A tyrosine stands out from the target's long helix, just where a greasy run of leucines, valines and glycines gives way to charged side chains. The target is a bacterial two-component sensor histidine kinase, and our 67-residue minibinder lays two helices against this site. Every structure and outcome here is computed, with no experiment behind it.

The target: MRSTLNLLTMLTLGILVLGGWRVYADARQEDRMISTARIAKERLHSEIRLRSALDGNDVTAQGWVRDVPIEWFNPVPMNPWFESTERRWLEIAAPEDGRRRDPREIAVSRPDQAAWWFNPGNGEVRARVPQLGTSAATQALYDLVNH

The starting binder: RRFGRAAFYFDLVRQFFRDFRRDFRLFRYERLRSGYFRDDDRYDGDFFFYYPYLFYKLLEKLFQLAQ

A model of the two together, with the target as the first chain:
Amino acid sequence: MRSTLNLLTMLTLGILVLGGWRVYADARQEDRMISTARIAKERLHSEIRLRSALDGNDVTAQGWVRDVPIEWFNPVPMNPWFESTERRWLEIAAPEDGRRRDPREIAVSRPDQAAWWFNPGNGEVRARVPQLGTSAATQALYDLVNH
Amino acid sequence: RRFGRAAFYFDLVRQFFRDFRRDFRLFRYERLRSGYFRDDDRYDGDFFFYYPYLFYKLLEKLFQLAQ
């Protein structure tokens, strides 16, 4: 009887200490990834803005470059959730989506989806985010990274 | 019987951490949205103050289970 209570207490204490530490560590890492993504998005957007203003670049009627070659960047703007080299790095919105401020899918749900989205119709740049446990949490993360 | 209690215990612990992770994420997102991420001491202090309270509540449930 007493040994069962002592075992349960020690087990519970160990689980709470280790689990709490893991929750805290994961939260700090997520905060760092959000900050990294916001910085990379700003670098991407600033370079696109600069290149759109320079002479000799092919721009849309709205004044934005039609293409964004990865060679413009050193280092490349990395979305911290999607560092795979097998993924297309940037999706350029089709002309039929020229008024959209956000991609049709805000999260990466397939391996072939780009981690970055750019719309030459309005100059908007967005980072895709990972799928979280709920659509509400996924949307909240997307808004936090891209606002 | 015993396997049932063990399964119930682990489900309570799993449920506790799932709920705490969700609530802590919402708390952090609100702070980041308001621009309050430069005060790391308060951010960390809120975690270490709030977590012992939840620990105590979980212990109450587990103690009732041991009855």

The first design puts leucine in place of Val13, leucine in place of Phe20 and phenylalanine in place of Tyr29, all on the binder's first helix. It is predicted to associate far more readily than the start. Leu13 settles against the target's Ile15, which valine only grazed, and Leu20 keeps the contact with target Val23. Phe29 gives up a hydrogen bond to target Glu30 but adds Ile34 to its hydrophobic neighbours Ala140, Leu141 and Leu144. That greasy pocket may suit a ring without a hydroxyl, though the pose also shifts and no single mutation can take the credit. This becomes the running best.

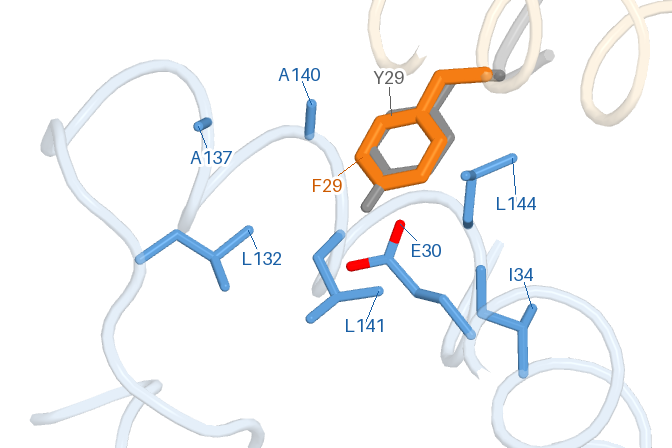
Phenylalanine in place of Tyr29 near target Glu30, Ile34 and Leu144, with the old side chain gray, the new one orange and target residues blue. Throughout, dashed lines are the polar contacts of just the one model drawn; some don't hold up in repeat predictions, and the text doesn't count them.

With valine in place of Tyr43, on the second helix, predicted recognition is poorer than in the running best. Neither side chain holds a steady contact, so the cause is unclear. Elsewhere, binder Phe24 loses target Val23 and binder Tyr36 loses Leu144.

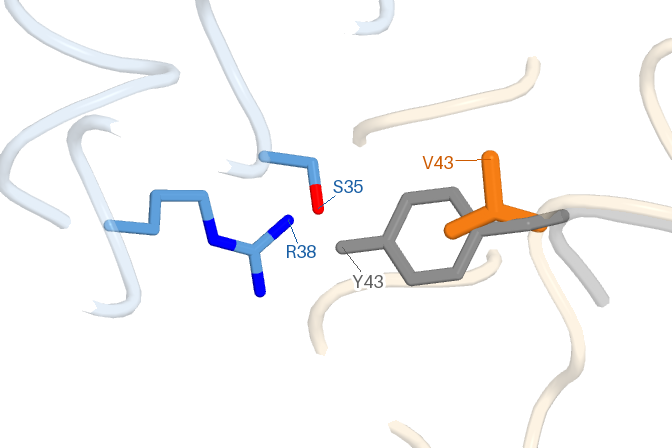
Valine in place of Tyr43, with target Ser35 and Arg38.

Given serine in place of Tyr9, glutamate in place of Arg21 and leucine in place of Tyr36, the binder is expected to bind far less strongly. No reliable pose emerges. Tyr9 had hydrogen-bonded to target Thr12, Arg21 had paired with Asp26, and loop residue Tyr36 had covered Ile34, Arg38 and Leu144. Glutamate could repel Asp26, but any of these mutations might be responsible.

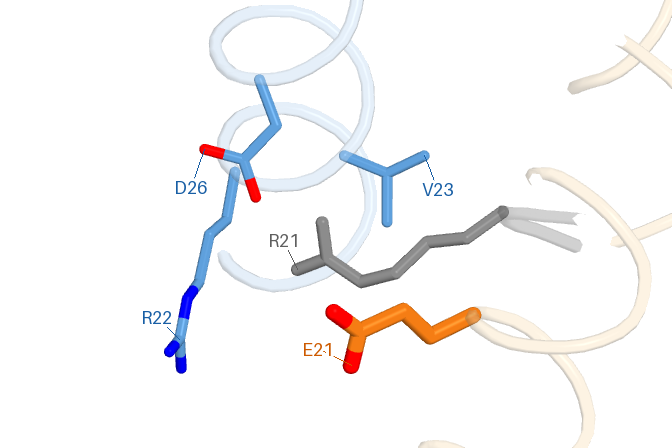
Glutamate in place of Arg21, with target Arg22, Val23 and Asp26.

Next come valine in place of Phe29, methionine in place of Arg33 and tryptophan in place of Leu62. What follows is a large predicted impairment. Met33 finds target His147, and Trp62 spreads over Thr9, Thr12, Leu13 and Leu16. Val29, however, reaches only Leu144, so the emptied pocket plausibly outweighs those additions.

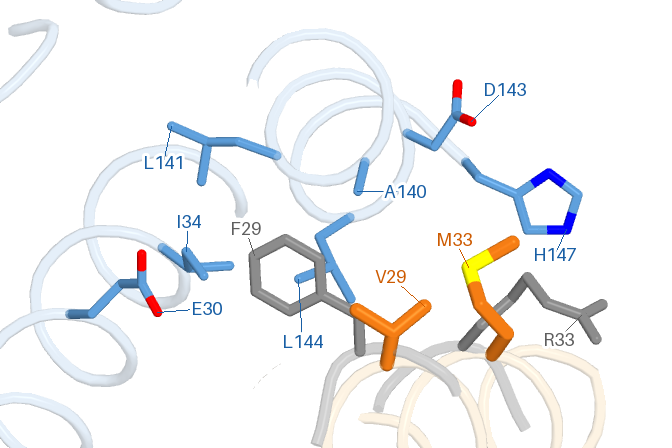
Valine in place of Phe29 and methionine in place of Arg33, with target Ile34, Leu144 and His147.

With methionine in place of Tyr51, modelled binding is reduced. The tyrosine lay against the target's Tyr24, whereas methionine only brushes Gly20. A flexible chain probably covers this part of the helix less well than a broad ring.

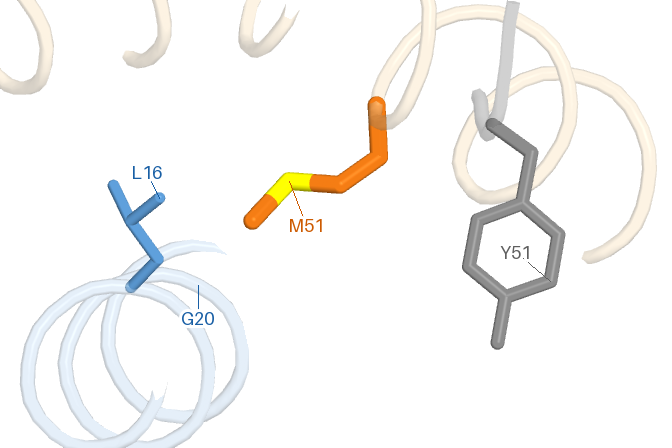
Methionine in place of Tyr51 near target Leu16 and Gly20, with the old binder laid onto the new pose.

Tyrosine in place of Phe17, isoleucine in place of Leu58 and glutamate in place of Leu62 together destabilize the predicted complex. Tyr17 hydrogen-bonds to the backbone of target Ile15 and Leu16 but stops nestling against Ile15. Ile58 loses target Gly20, and Glu62 trades Leu16 for the target's Leu13. Polar groups may be a poor bargain on so oily a surface.

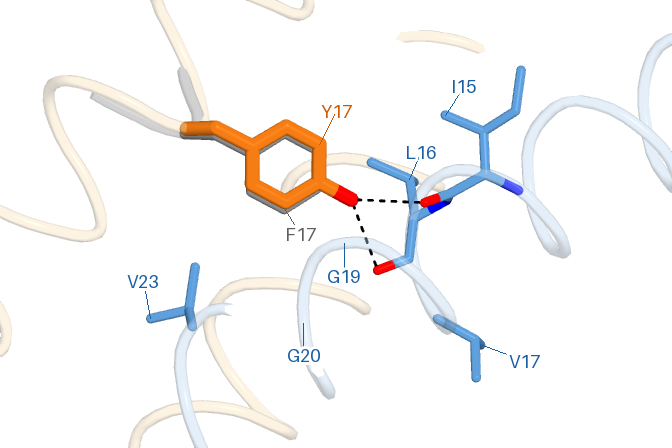
Tyrosine in place of Phe17, with target Ile15, Leu16 and Gly19.

A design with valine in place of Phe24, serine in place of Phe29 and phenylalanine in place of Leu32 is predicted to associate far less readily. Val24 hardly reaches target Val23 and Ala27, and Ser29 keeps only a glancing touch on Leu144. Phe32 moves from Leu144 to Asp31, Ile34 and Arg38 as the pose shifts, and binder Arg21 loses its salt bridge to Asp26. The new ring apparently cannot replace those removed.

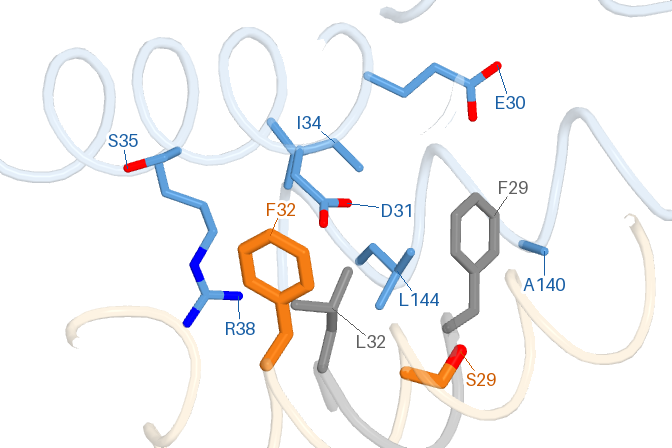
Phenylalanine in place of Leu32 and serine in place of Phe29, with target Asp31, Ile34, Arg38 and Leu144.

With leucine in place of Phe17, isoleucine in place of Arg25 and methionine in place of Phe29, computed recognition is far poorer. There is no trustworthy pose to inspect. The mutations remove the ring over target Gly19, the ring in the pocket and Arg25's salt bridge to Glu30, and their effects cannot be separated.

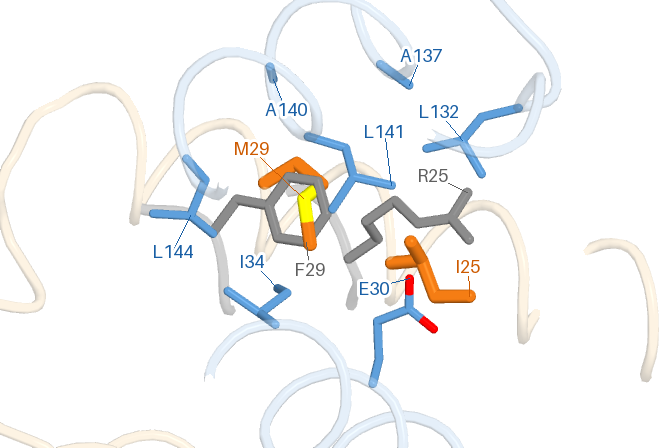
Methionine in place of Phe29 and isoleucine in place of Arg25, with target Glu30, Leu132 and Leu144.

Put leucine in place of Arg33, tryptophan in place of Phe47 and valine in place of Leu62, and the binder is expected to hold far less strongly. Its placement is again uncertain. Arg33 only skimmed target Leu144, while Phe47 rested on Tyr24 and Leu62 on Leu16. Tryptophan may crowd its spot and valine may fall short, but both are guesses.

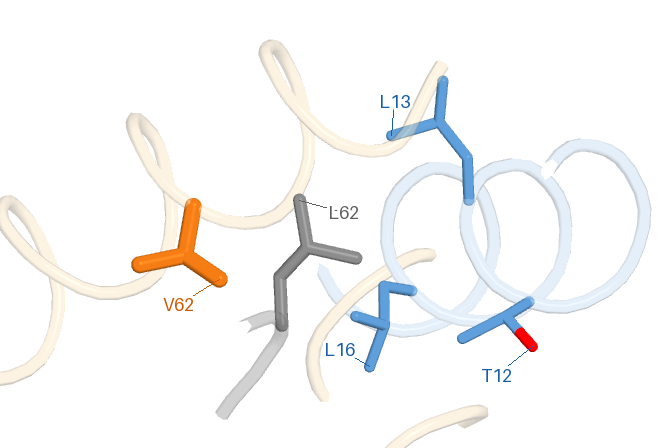
Valine in place of Leu62 near target Thr12, Leu13 and Leu16, with the variant laid onto the earlier design's pose.

Now take tyrosine in place of Phe17, lysine in place of Phe29 and isoleucine in place of Leu58. The predicted result is severe impairment, with no dependable pose. Tyr17 and Ile58 appeared earlier, alongside Glu62, in a milder setback. That points suspicion at Lys29, which would bring a charge into the hydrophobic pocket.

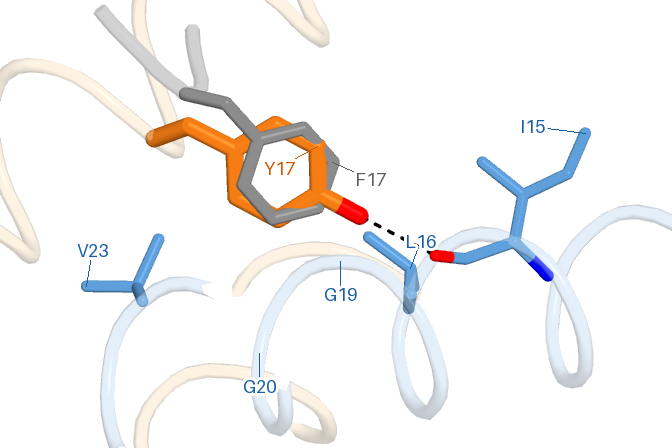
Tyrosine in place of Phe17, with target Ile15, Leu16, Gly19 and Gly20.

With arginine in place of Tyr36, phenylalanine in place of Tyr51 and asparagine in place of Leu54, modelled binding drops. Arg36 keeps none of the tyrosine's contacts, Asn54 lets go of target Tyr24, and Phe51 moves from Tyr24 to Leu16 and Gly20. Other binder residues take up Tyr24, but seemingly not enough to repay the lost hydrophobic cover.

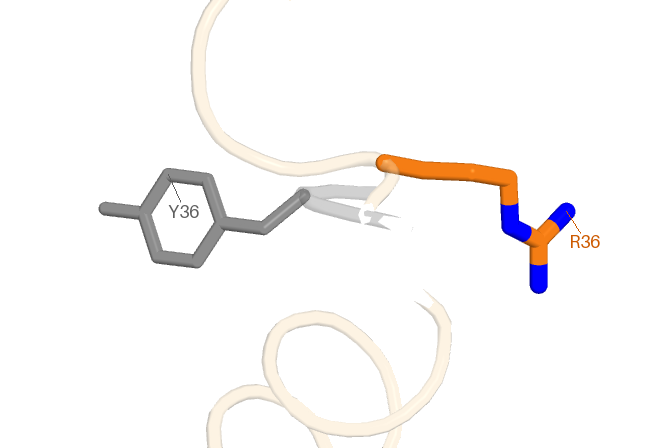
Arginine in place of Tyr36, with the old binder laid onto the new pose and no target residue close enough to draw.

Lysine in place of Arg28, glutamate in place of Tyr43 and phenylalanine in place of Leu54 greatly destabilize the predicted complex. Lys28 preserves the salt bridges to target Glu30 and Asp31 and the hydrogen bond to Ala27's backbone, though it lies less snugly on Ala27. Glu43 finds no steady partner, Phe54 swaps Tyr24 for Gly20 and Val23, and binder Phe29 loses Ile34. These modest changes do not readily explain so large a fall.

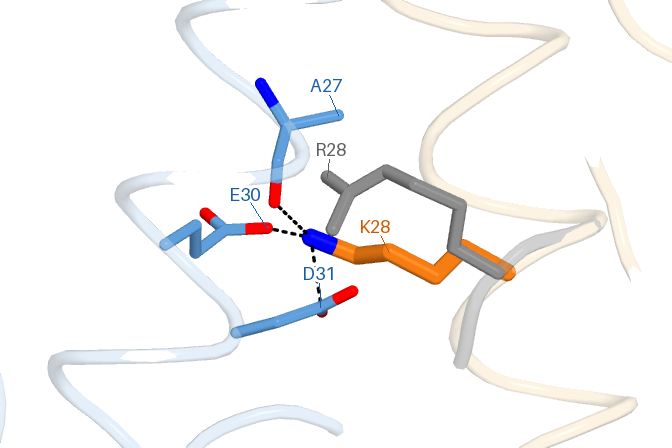
Lysine in place of Arg28, with target Ala27, Glu30 and Asp31.

With glycine in place of Arg28 alone, the binder is predicted to associate far less readily. No convincing pose remains. Glycine cannot reach target Glu30 and Asp31 or bond to Ala27's backbone as arginine did, and it may also loosen the binder's helix. Here the loss belongs to a single position.

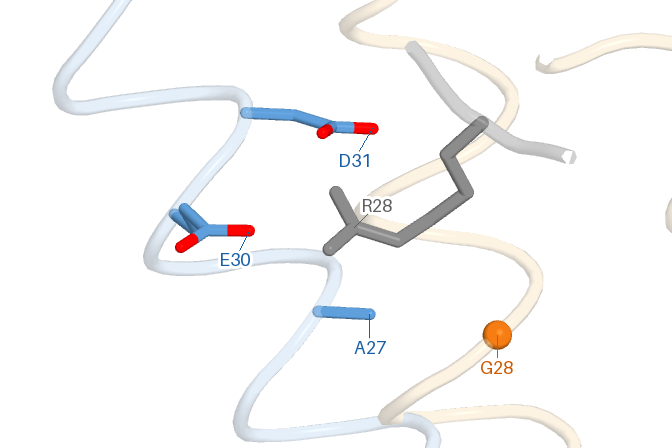
Glycine in place of Arg28 near target Ala27, Glu30 and Asp31, with the variant laid onto the earlier design's pose.

With glutamate in place of Pro52, predicted recognition improves over the running best. Neither residue steadily touches the target, so the effect looks indirect: removing a proline may let the second helix form more regularly. The pose shifts, and binder Tyr43 now lies against the target's Tyr24 and Arg28 and hydrogen-bonds to Asp31, while binder Tyr36 leaves Arg38 and Leu144. This design is the new running best.

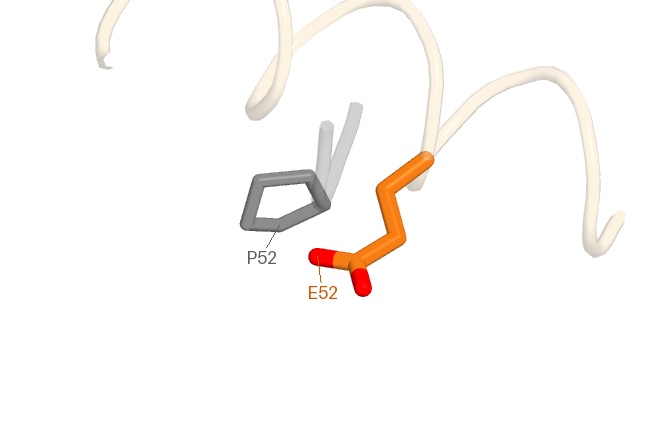
Glutamate in place of Pro52, with the old binder laid onto the new pose and no target residue near enough to show.

Add valine in place of Tyr43, phenylalanine in place of Asp44 and phenylalanine in place of Leu58, and the binder is expected to bind about as strongly. Val43 keeps only a touch on target Arg28. Phe44 lies against Tyr24 without aspartate's hydrogen bond, and Phe58 adds Thr12 to its contact with Leu16. Gains and losses seem to cancel, and the running best stays.

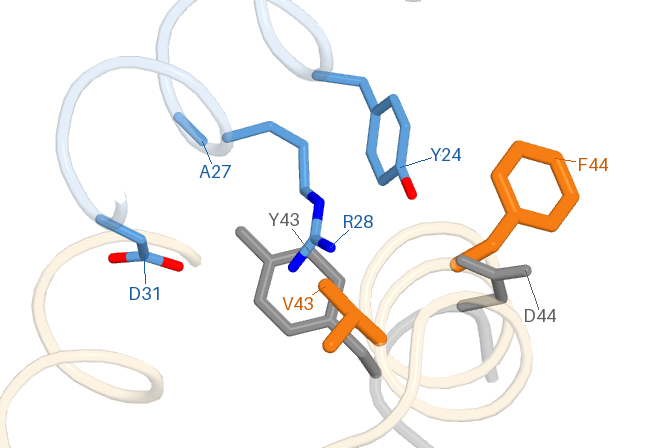
Valine in place of Tyr43 and phenylalanine in place of Asp44, with target Tyr24, Arg28 and Asp31.

Another design makes valine in place of Tyr43 the only change to the running best. The predicted effect is impairment. Valine still meets target Arg28, but loses Tyr24 and the hydrogen bonds to Asp31 and Arg28's backbone. This suggests that the two phenylalanines, singly or together, were offsetting its cost in the previous design.

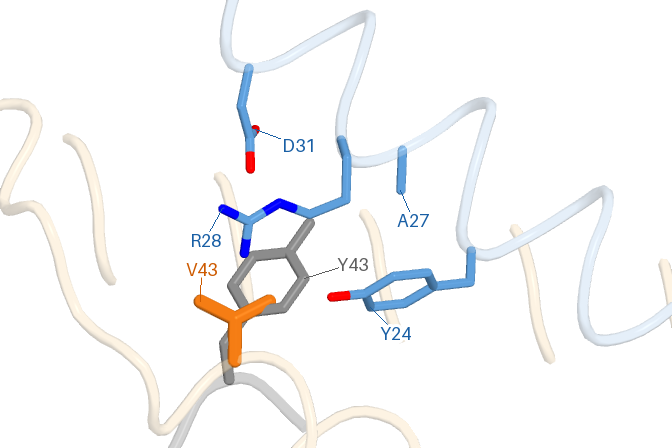
Valine in place of Tyr43, with target Tyr24, Ala27, Arg28 and Asp31.

The best design overall carries Leu13, Leu20, Phe29 and Glu52. Its interface is confidently modelled, and it is predicted to bind far better than the start.

Its sequence: RRFGRAAFYFDLLRQFFRDLRRDFRLFRFERLRSGYFRDDDRYDGDFFFYYEYLFYKLLEKLFQLAQ

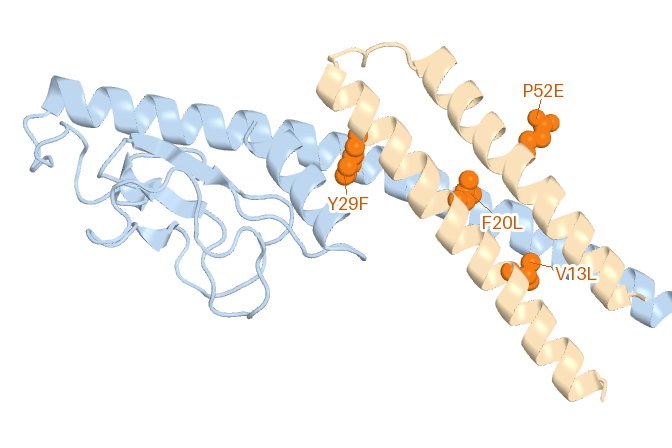
The final complex, with the target pale blue, the binder pale orange and side chains that differ from the start as orange spheres.

For this target, the predictions favor hydrophobic cover along the greasy stretch from Ile15 to Val23, supplied by binder Leu13, Phe17, Leu20, Tyr51 and Leu58. They favor positive charge opposite target Asp26, Glu30 and Asp31, from binder Arg21, Arg25 and Arg28, with the clearest evidence for Arg28. Binder position 29 does best with phenylalanine in the pocket of target Ile34, Ala140, Leu141 and Leu144, although it was never changed alone. Around the target's Tyr24, they favor rings at binder positions 43 and 47, on a helix without proline at 52. The things to avoid are small or charged residues in the pocket, polar substitutions along the greasy stretch, valine at 43 without compensation, and stripping the side chain from the binder's Arg28.